Researcher: This site mixes greasy and aromatic side chains with charged ones, much of it on loops. A binder has to cover the nonpolar patches without leaving buried charges unpaired. The target is a DUF4911 domain-containing protein from Aquificota, possibly just one domain of it, and the binder is a nanobody.

Target: MQFVEIAPDYFVNAAKVVQFRLLYLPERGGYCWVFTLEGGKNLFSIPFGDEEEARQWLAESFSGLSRLTERRRLEHREYDPTA

Starting nanobody: QVQLQESGGGLVQPGGSLRLSCAASGSISSMSMLGWYRQDPGKGRELVALITRRGHITYAGSVKGRFTISRDNAKNTVYLEMSSLKPEDTAVYYCNAERYWDPNTYTEFWGQGTQVTVSS

Folding the sequences together gives this model.
């Protein structure tokens, strides 16, 4: 069971995240990940200055998921977005 | 209640440098996020640079490599070092602090802004 800090002092159980999407949020002036939990609740990451930084942050924060996704891609030559 | 006051703006030639300072009336060491935003007339505020309590730093792509955010917790001050300034950096720059992150409620503080003008 892995907890991921999606914002300072705001942790989520990675096993309970069913989907995530990057959105530009005008209210925050930047890009935020939107995590959807089991049950449908949405949580937001810290804002990022560009999409590449947001994606790098995600890979580092969910490193187990990134490694699993990369291993599966290499094995099947396709990216599997399910996490 | 925390008040933020920016300083260090002004008129500078292209290629020049400025250091913006943001003095806080209270402790910044416990803030979840500290940042600089900028705004052109008629547009929304855009994130320029952000530093989190965990030490993560992000920059807008347009300023990456030219701007540096930092903080001095002992002085309760946040800085933005701006170099290689371009006319498109012209904007009002705002200091921002956020005590907690919560998708339903936030506690954030804004300064009044300082004008940066890059022109020959």
């Amino acid at each position: 069971m892995q907890f991921v800090e999606i914002a300072p002092d705001y942790f989520v159980n990675a096993a309970k995240v069913v989907q995530f999407r990057l959105l530009y949020l005008p209210e925050r002036g930047g890009y935020c990940w939107v995590f959807t939990l089991e049950g449908g609740k949405n949580l937001f990451s810290i804002p990022f200055g560009d999409e590449e930084e947001a994606r790098q942050w995600l890979a580092e924060s969910f490193s187990g998921l990134s490694r699993l996704t990369e291993r599966r891609r290499l094995e099947h030559r396709e990216y599997d977005p399910t996490a | 209640q925390v008040q933020l006051q920016e300083s260090g703006g002004g008129l500078v030639q292209p290629g020049g440098s400025l250091r913006l300072s943001c003095a806080a009336s209270g402790s910044i060491s416990s803030m979840s996020m500290l940042g600089w935003y900028r705004q052109d007339p008629g547009k929304g505020r855009e994130l320029v640079a952000l530093i989190t309590r965990r030490g993560h730093i992000t920059y807008a792509g347009s300023v990456k490599g030219r701007f540096t955010i930092s903080r001095d917790n002992a002085k309760n001050t946040v800085y933005l070092e701006m170099s290689s300034l371009k006319p498109e950096d012209t904007a009002v720059y705002y200091c921002n602090a956020e005590r907690y992150w919560d998708p339903n409620t936030y506690t954030e503080f804004w300064g009044q802004g300082t004008q940066v003008t890059v022109s020959s």

Modeller: All structures and outcomes here are computed, and none has experimental support. Numbering runs sequentially along each chain, with no antibody scheme. Each variant is compared with its parent, the best design up to that point.

Researcher: What happens with Ser32Arg in the nanobody's CDR1, together with Leu50Met in CDR2?

Modeller: The modelled interface deteriorates sharply. In the parent, Ser32 rests on target Pro8 and Leu50 on target Pro47, but the variant has no reliable placement. Either longer side chain might crowd its proline, and the pair cannot tell us which.

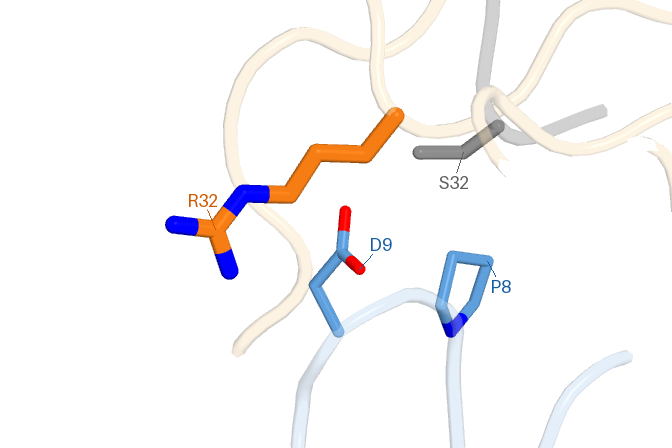
Ser32Arg near target Pro8 and Asp9, with the old side chain gray, the new one orange and target residues blue. Here and below, any dashes link polar atoms that lie close in one sampled model; a bond that most other predictions lack is treated as absent in the text.

Researcher: And Met31Leu, in CDR1?

Modeller: Predicted affinity decreases. Met31 has no steady contact with the target, yet with leucine the pose becomes uncertain. The contacts offer no explanation.

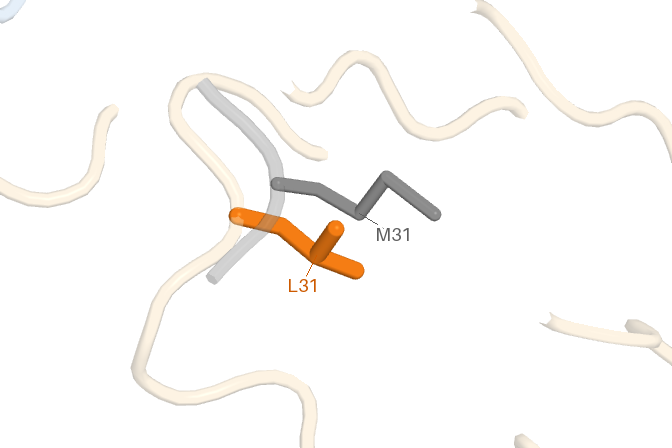
Met31Leu, with no target residue close enough to draw.

Researcher: What about Thr58Asp in CDR2?

Modeller: It is less likely to bind, by the model. Thr58 lies against target Phe48 and hydrogen-bonds to target Glu53. Aspartate would lose the methyl group and put a negative charge beside that glutamate, which may be why no dependable pose emerges.

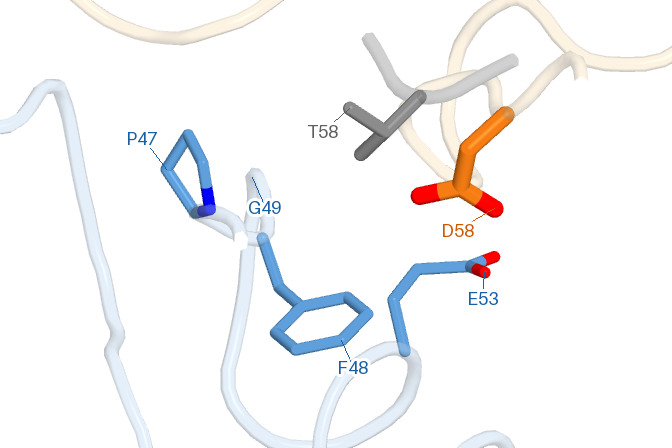
Thr58Asp beside target Pro47, Phe48, Gly49 and Glu53.

Researcher: Suppose Met31Leu is combined with His56Leu in CDR2.

Modeller: The modelled interface improves, and both mutations enter the parent. Leu31 still makes no steady contact, while Leu56 takes over histidine's packing against target Ile46 and Trp57. Binder Lys64 gains a salt bridge to target Asp50, and binder Ser32 eases off target Pro8. Since Met31Leu alone is unfavorable, the comparison points to Leu56, plausibly because a nonpolar side chain suits that greasy patch better than an imidazole.

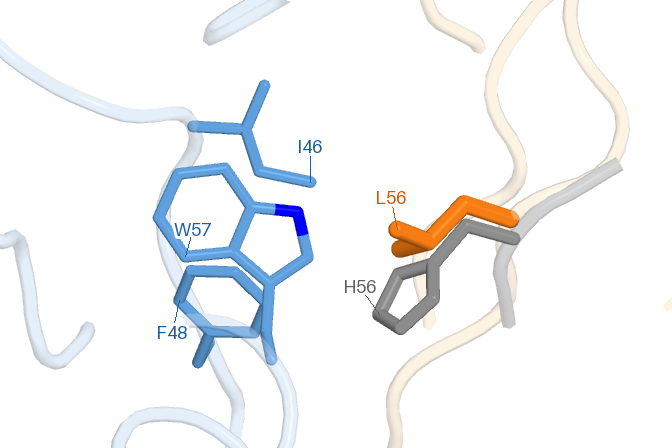
His56Leu among target Ile46, Phe48 and Trp57.

Researcher: How does Thr58Leu fare alongside Glu98Asn in CDR3?

Modeller: Predicted affinity falls steeply, and the model cannot settle on a pose. In this parent, Thr58 hydrogen-bonds to target Glu53 and the backbone of target Gly49, while Glu98 forms a salt bridge with target Arg28. Leucine has no hydroxyl and asparagine no charge, so either loss could matter.

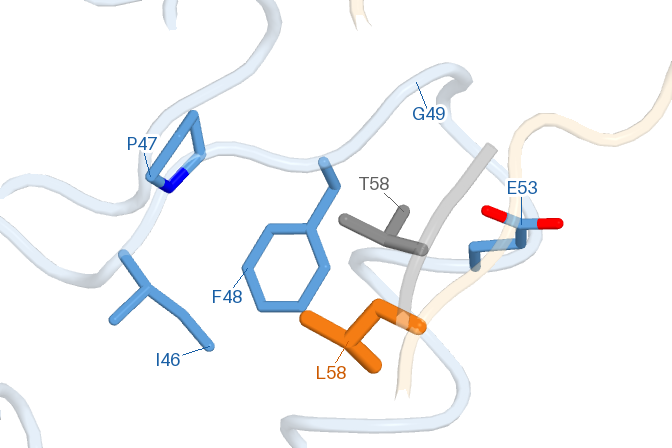
Thr58Leu with target Ile46, Pro47, Phe48, Gly49 and Glu53.

Researcher: What about Leu50Met with Leu56Ile, both in CDR2?

Modeller: That variant is far less likely to bind, by the model. Leu50 covers target Pro47 and Leu56 covers target Ile46 and Trp57, but their replacements give no trustworthy pose. Both are still hydrophobic, which suggests that shape matters here too. Neither mutation is tested alone.

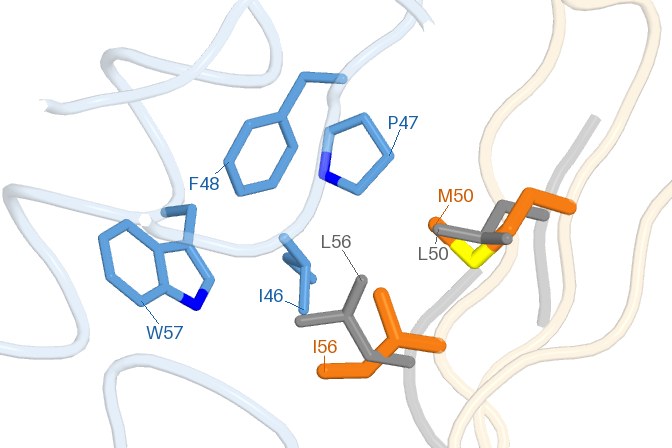
Leu56Ile and Leu50Met near target Ile46, Pro47, Phe48 and Trp57.

Researcher: What does Ser32Trp do in CDR1?

Modeller: The modelled interface deteriorates. Serine only grazes target Pro8, whereas tryptophan spreads over target Ala7, Pro8 and Ile46. Binder Met33 gains target Pro47, but binder Thr52 loses Pro8. The bulky ring may disturb its neighbours' fit enough to outweigh the added contact.

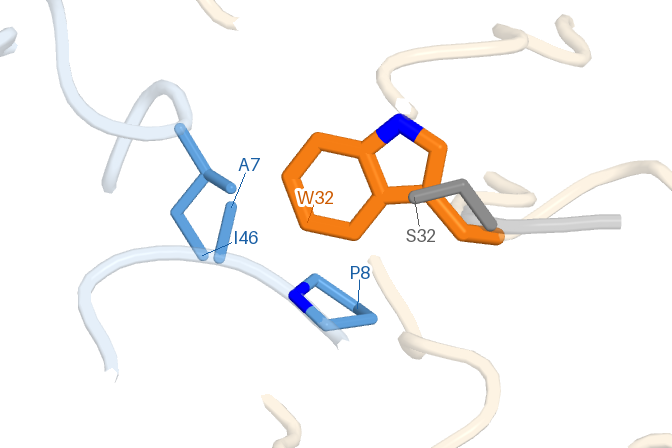
Ser32Trp against target Ala7, Pro8 and Ile46.

Researcher: And Thr58Asn in CDR2?

Modeller: Predicted affinity drops a long way, and the complex has no convincing arrangement. Asparagine is neutral and can hydrogen-bond, so charge repulsion cannot be the whole story at this position. Threonine's compact branch probably lets it touch target Phe48 while aiming its hydroxyl at target Gly49 and Glu53.

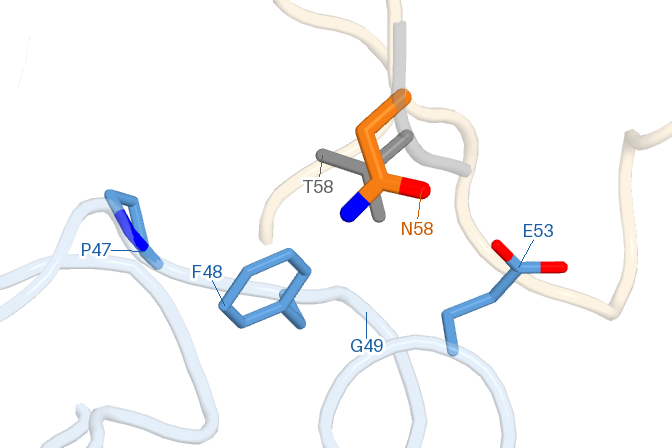
Thr58Asn beside target Pro47, Phe48, Gly49 and Glu53.

Researcher: What follows from Arg54Gly, also in CDR2?

Modeller: By the model, binding becomes less likely. Arg54 leans on target Glu5 and Pro8 and forms a salt bridge with Glu5, while glycine holds no steady contact. Binder Ser32 and Met33 settle onto Pro8, apparently without making up the loss.

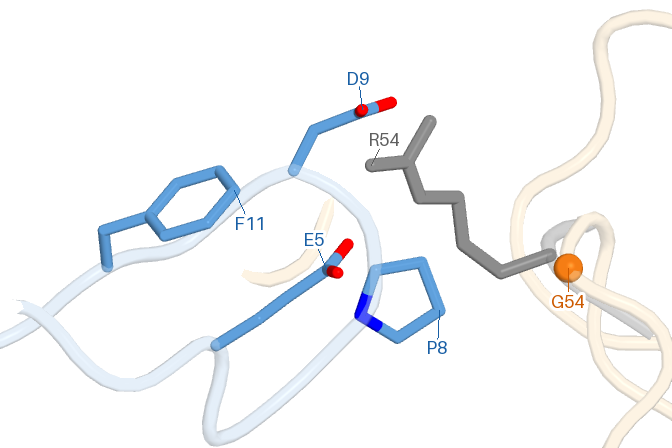
Arg54Gly near target Glu5, Pro8, Asp9 and Phe11.

Researcher: How about Tyr59Met in the same loop?

Modeller: Predicted affinity is essentially unchanged, so the parent stays. Position 59 hydrogen-bonds to target Glu53 through the backbone, and methionine keeps that bond, which would explain the tolerance. Binder Leu56 loses its contact with target Ile46 at no evident net cost.

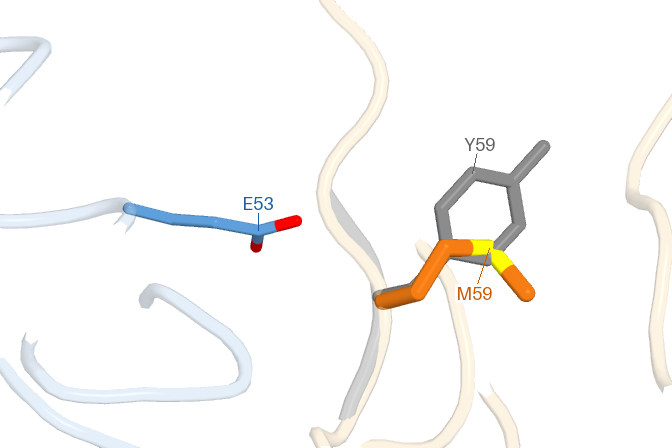
Tyr59Met next to target Glu53.

Researcher: What does Pro103Arg do in CDR3?

Modeller: The modelled interface holds about level, and the mutation is not kept. Proline sits on target Tyr10. Arginine reaches target Leu43 as well, but brings its positive charge near target Lys41. Binder Trp101 loses target Ala7 and Tyr10, and contacts around target Pro8 reshuffle. The gains and costs seem to cancel.

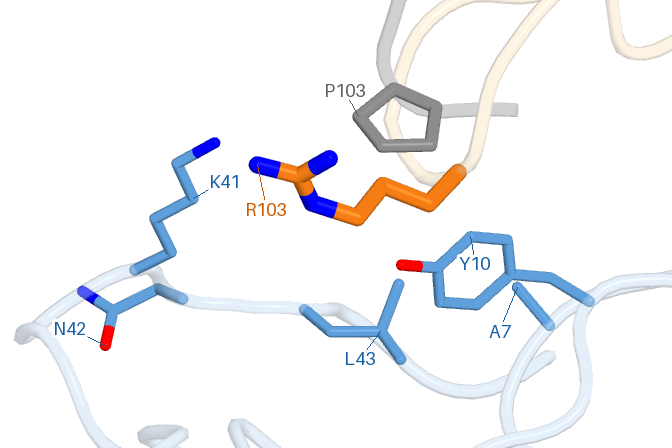
Pro103Arg among target Ala7, Tyr10, Lys41, Asn42 and Leu43.

Researcher: And Tyr106Gly, further along CDR3?

Modeller: Predicted affinity decreases. Tyr106 both lies against target Arg28 and hydrogen-bonds to it, a pairing that suits an aromatic ring bearing a hydroxyl. Glycine keeps neither interaction, which is the likely cost.

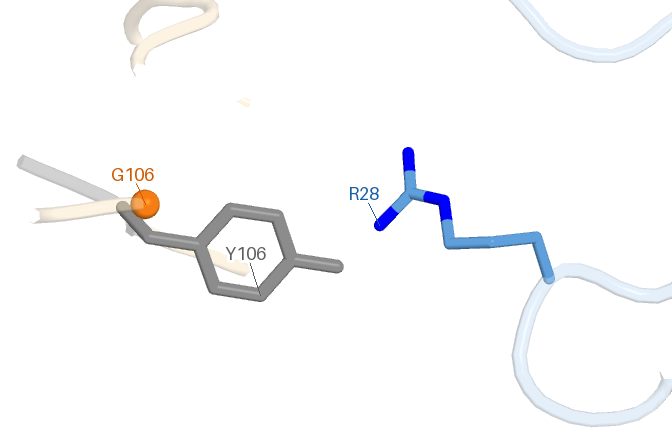
Tyr106Gly beside target Arg28.

Researcher: What about Arg54Gln in CDR2?

Modeller: This variant is less likely to bind, by the model. Glutamine keeps the contact with target Pro8 and adds a hydrogen bond to target Asp9, but gives up the salt bridge to target Glu5. Binder Ser32 and Met33 gain Pro8, and binder Pro103 gains target Phe44. Taken with the glycine result, this suggests that the positive charge is what counts.

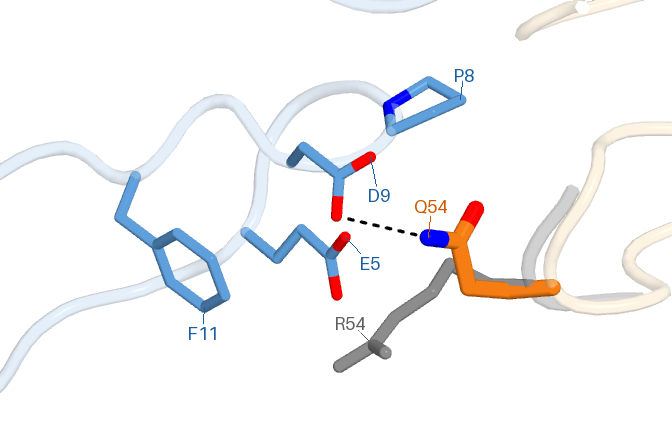
Arg54Gln near target Glu5, Pro8, Asp9 and Phe11.

Researcher: How does Ser32Met fare in CDR1?

Modeller: The modelled interface deteriorates badly. Methionine presses on target Pro8 and Asp9, where serine only brushes Pro8. As with tryptophan, a larger residue touches more and does worse, so a small one seems preferred. The contacts do not explain why this penalty is so large.

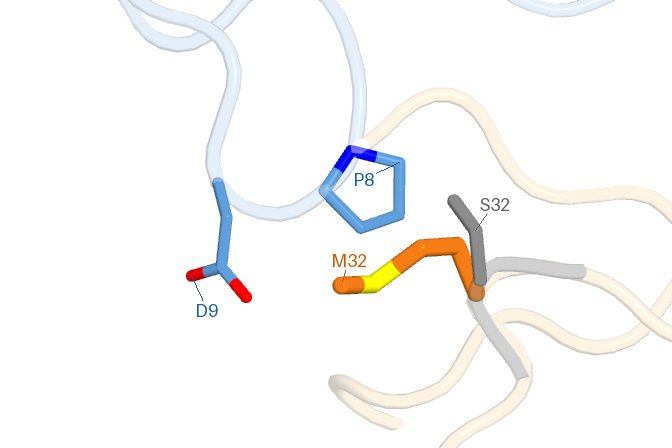
Ser32Met against target Pro8 and Asp9.

Researcher: What happens with Trp101Arg and Asn104Gln together in CDR3?

Modeller: Predicted affinity increases, and this variant becomes the parent. Trp101 packs against target Ala7, Tyr10 and Phe44, whereas Arg101 makes a backbone hydrogen bond with Tyr10. Asn104 hardly reaches target Lys41, but Gln104 bonds to the backbone of target Asn42 and rests on target Leu43. Binder Tyr100 gains Ala7 and binder Ser32 and Met33 gain target Pro8, while binder Thr52 and Arg54 lose some packing. The loop appears to reseat, though this pair alone cannot assign the credit.

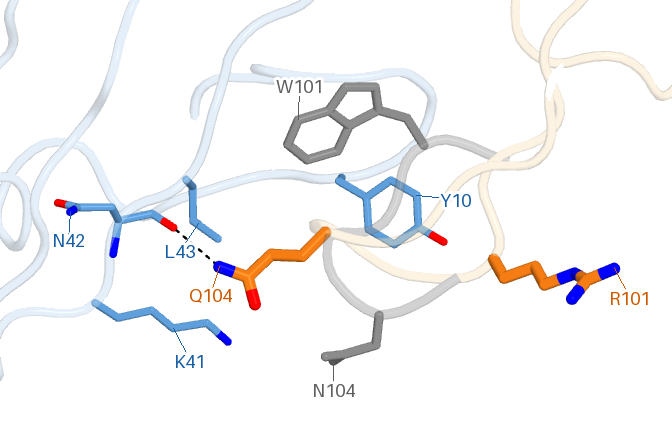
Trp101Arg and Asn104Gln near target Tyr10, Lys41, Asn42 and Leu43, with the old binder laid onto the new pose.

Researcher: And Gln104Asn, which restores the original residue?

Modeller: The modelled interface improves, so asparagine is carried forward. It keeps glutamine's contacts with target Asn42 and Leu43 and adds a hydrogen bond to the backbone of target Phe44, while binder Pro103 gains target Ile6. The shorter amide seems to match this strand better. This also isolates Trp101Arg as beneficial, perhaps because removing the bulky ring lets Asn104 reach the strand.

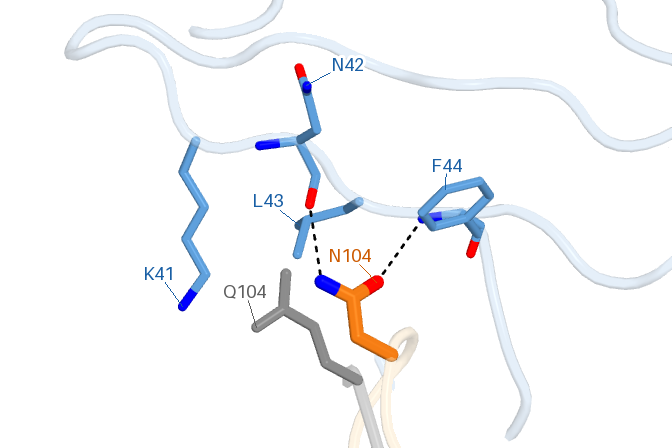
Gln104Asn along target Lys41, Asn42, Leu43 and Phe44.

Researcher: What about Thr58Gly in CDR2 with Pro103Leu in CDR3?

Modeller: Binding becomes much less likely, by the model, and no pose is credible. Glycine removes threonine's packing and hydrogen-bonding groups. Leucine replaces a rigid proline now nestled among target Ile6, Ala7, Tyr10 and Leu43. The other Thr58 variants make glycine suspect, but the two effects are not separated.

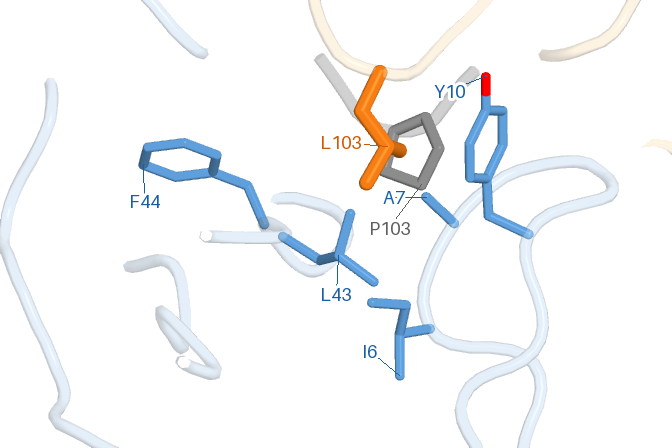
Pro103Leu among target Ile6, Ala7, Tyr10, Leu43 and Phe44.

Researcher: What does Tyr100His do in CDR3?

Modeller: Predicted affinity stays about the same, and tyrosine remains. Tyr100 covers target Ala7 and Pro8 and hydrogen-bonds to target Arg28, while histidine just skims Pro8. Binder Thr52 gains target Ile46 and binder Met33 loses Pro8. The contacts leave it unclear why losing so much costs so little.

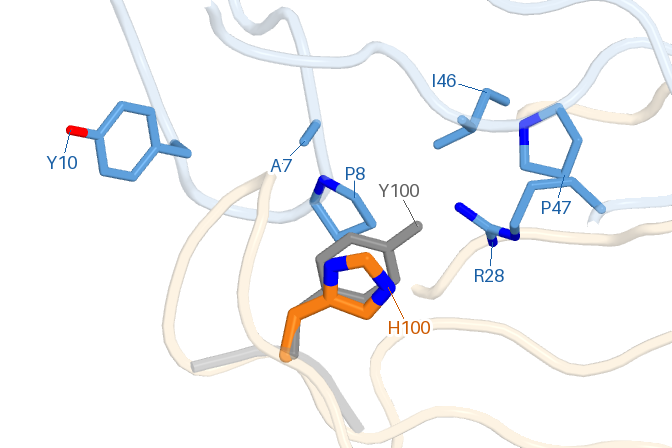
Tyr100His near target Ala7, Pro8, Tyr10, Arg28, Ile46 and Pro47.

Researcher: Which design is best overall?

Modeller: The one carrying Met31Leu, His56Leu and Trp101Arg. Its modelled interface is confident and far better than the starting one.

Final nanobody: QVQLQESGGGLVQPGGSLRLSCAASGSISSLSMLGWYRQDPGKGRELVALITRRGLITYAGSVKGRFTISRDNAKNTVYLEMSSLKPEDTAVYYCNAERYRDPNTYTEFWGQGTQVTVSS

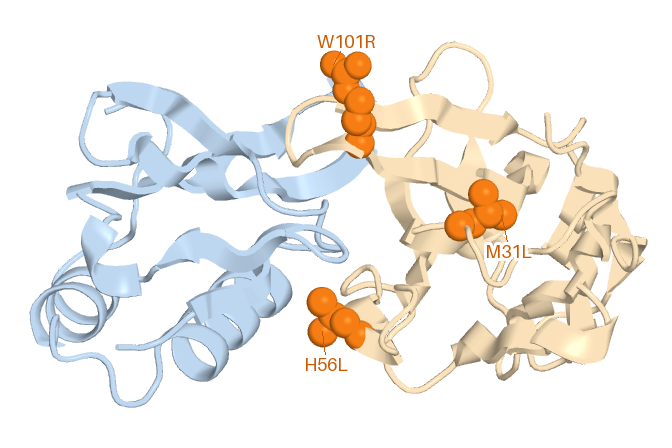
The whole final complex, with the target pale blue, the binder pale orange and side chains that differ from the start as orange spheres.

Researcher: So what does this target want from a binder?

Modeller: The predictions favor well-fitted nonpolar cover for target Ile46, Pro47, Phe48 and Trp57, supplied by binder Met33, Leu47, Leu50 and Leu56. Beside that patch they favor threonine at binder position 58, where every variant with a replacement fares worse.

Around it they favor complementary charges. Binder Arg54 pairs with target Glu5, and binder Tyr106 and Glu98 meet target Arg28. Binder Arg53 pairs with target Asp9 and binder Lys64 with target Asp50 and Glu53, though neither is tested by mutation.

In CDR3 they favor arginine over tryptophan at 101, with Pro103 against target Tyr10 and a short amide at 104 bonding to the target backbone. Binder positions 59 and 100 tolerate the substitutions tried. The things to avoid are bulk at 32, loss of the charge at 54, removal of the side chain at 106, and assuming that more contact means higher predicted affinity.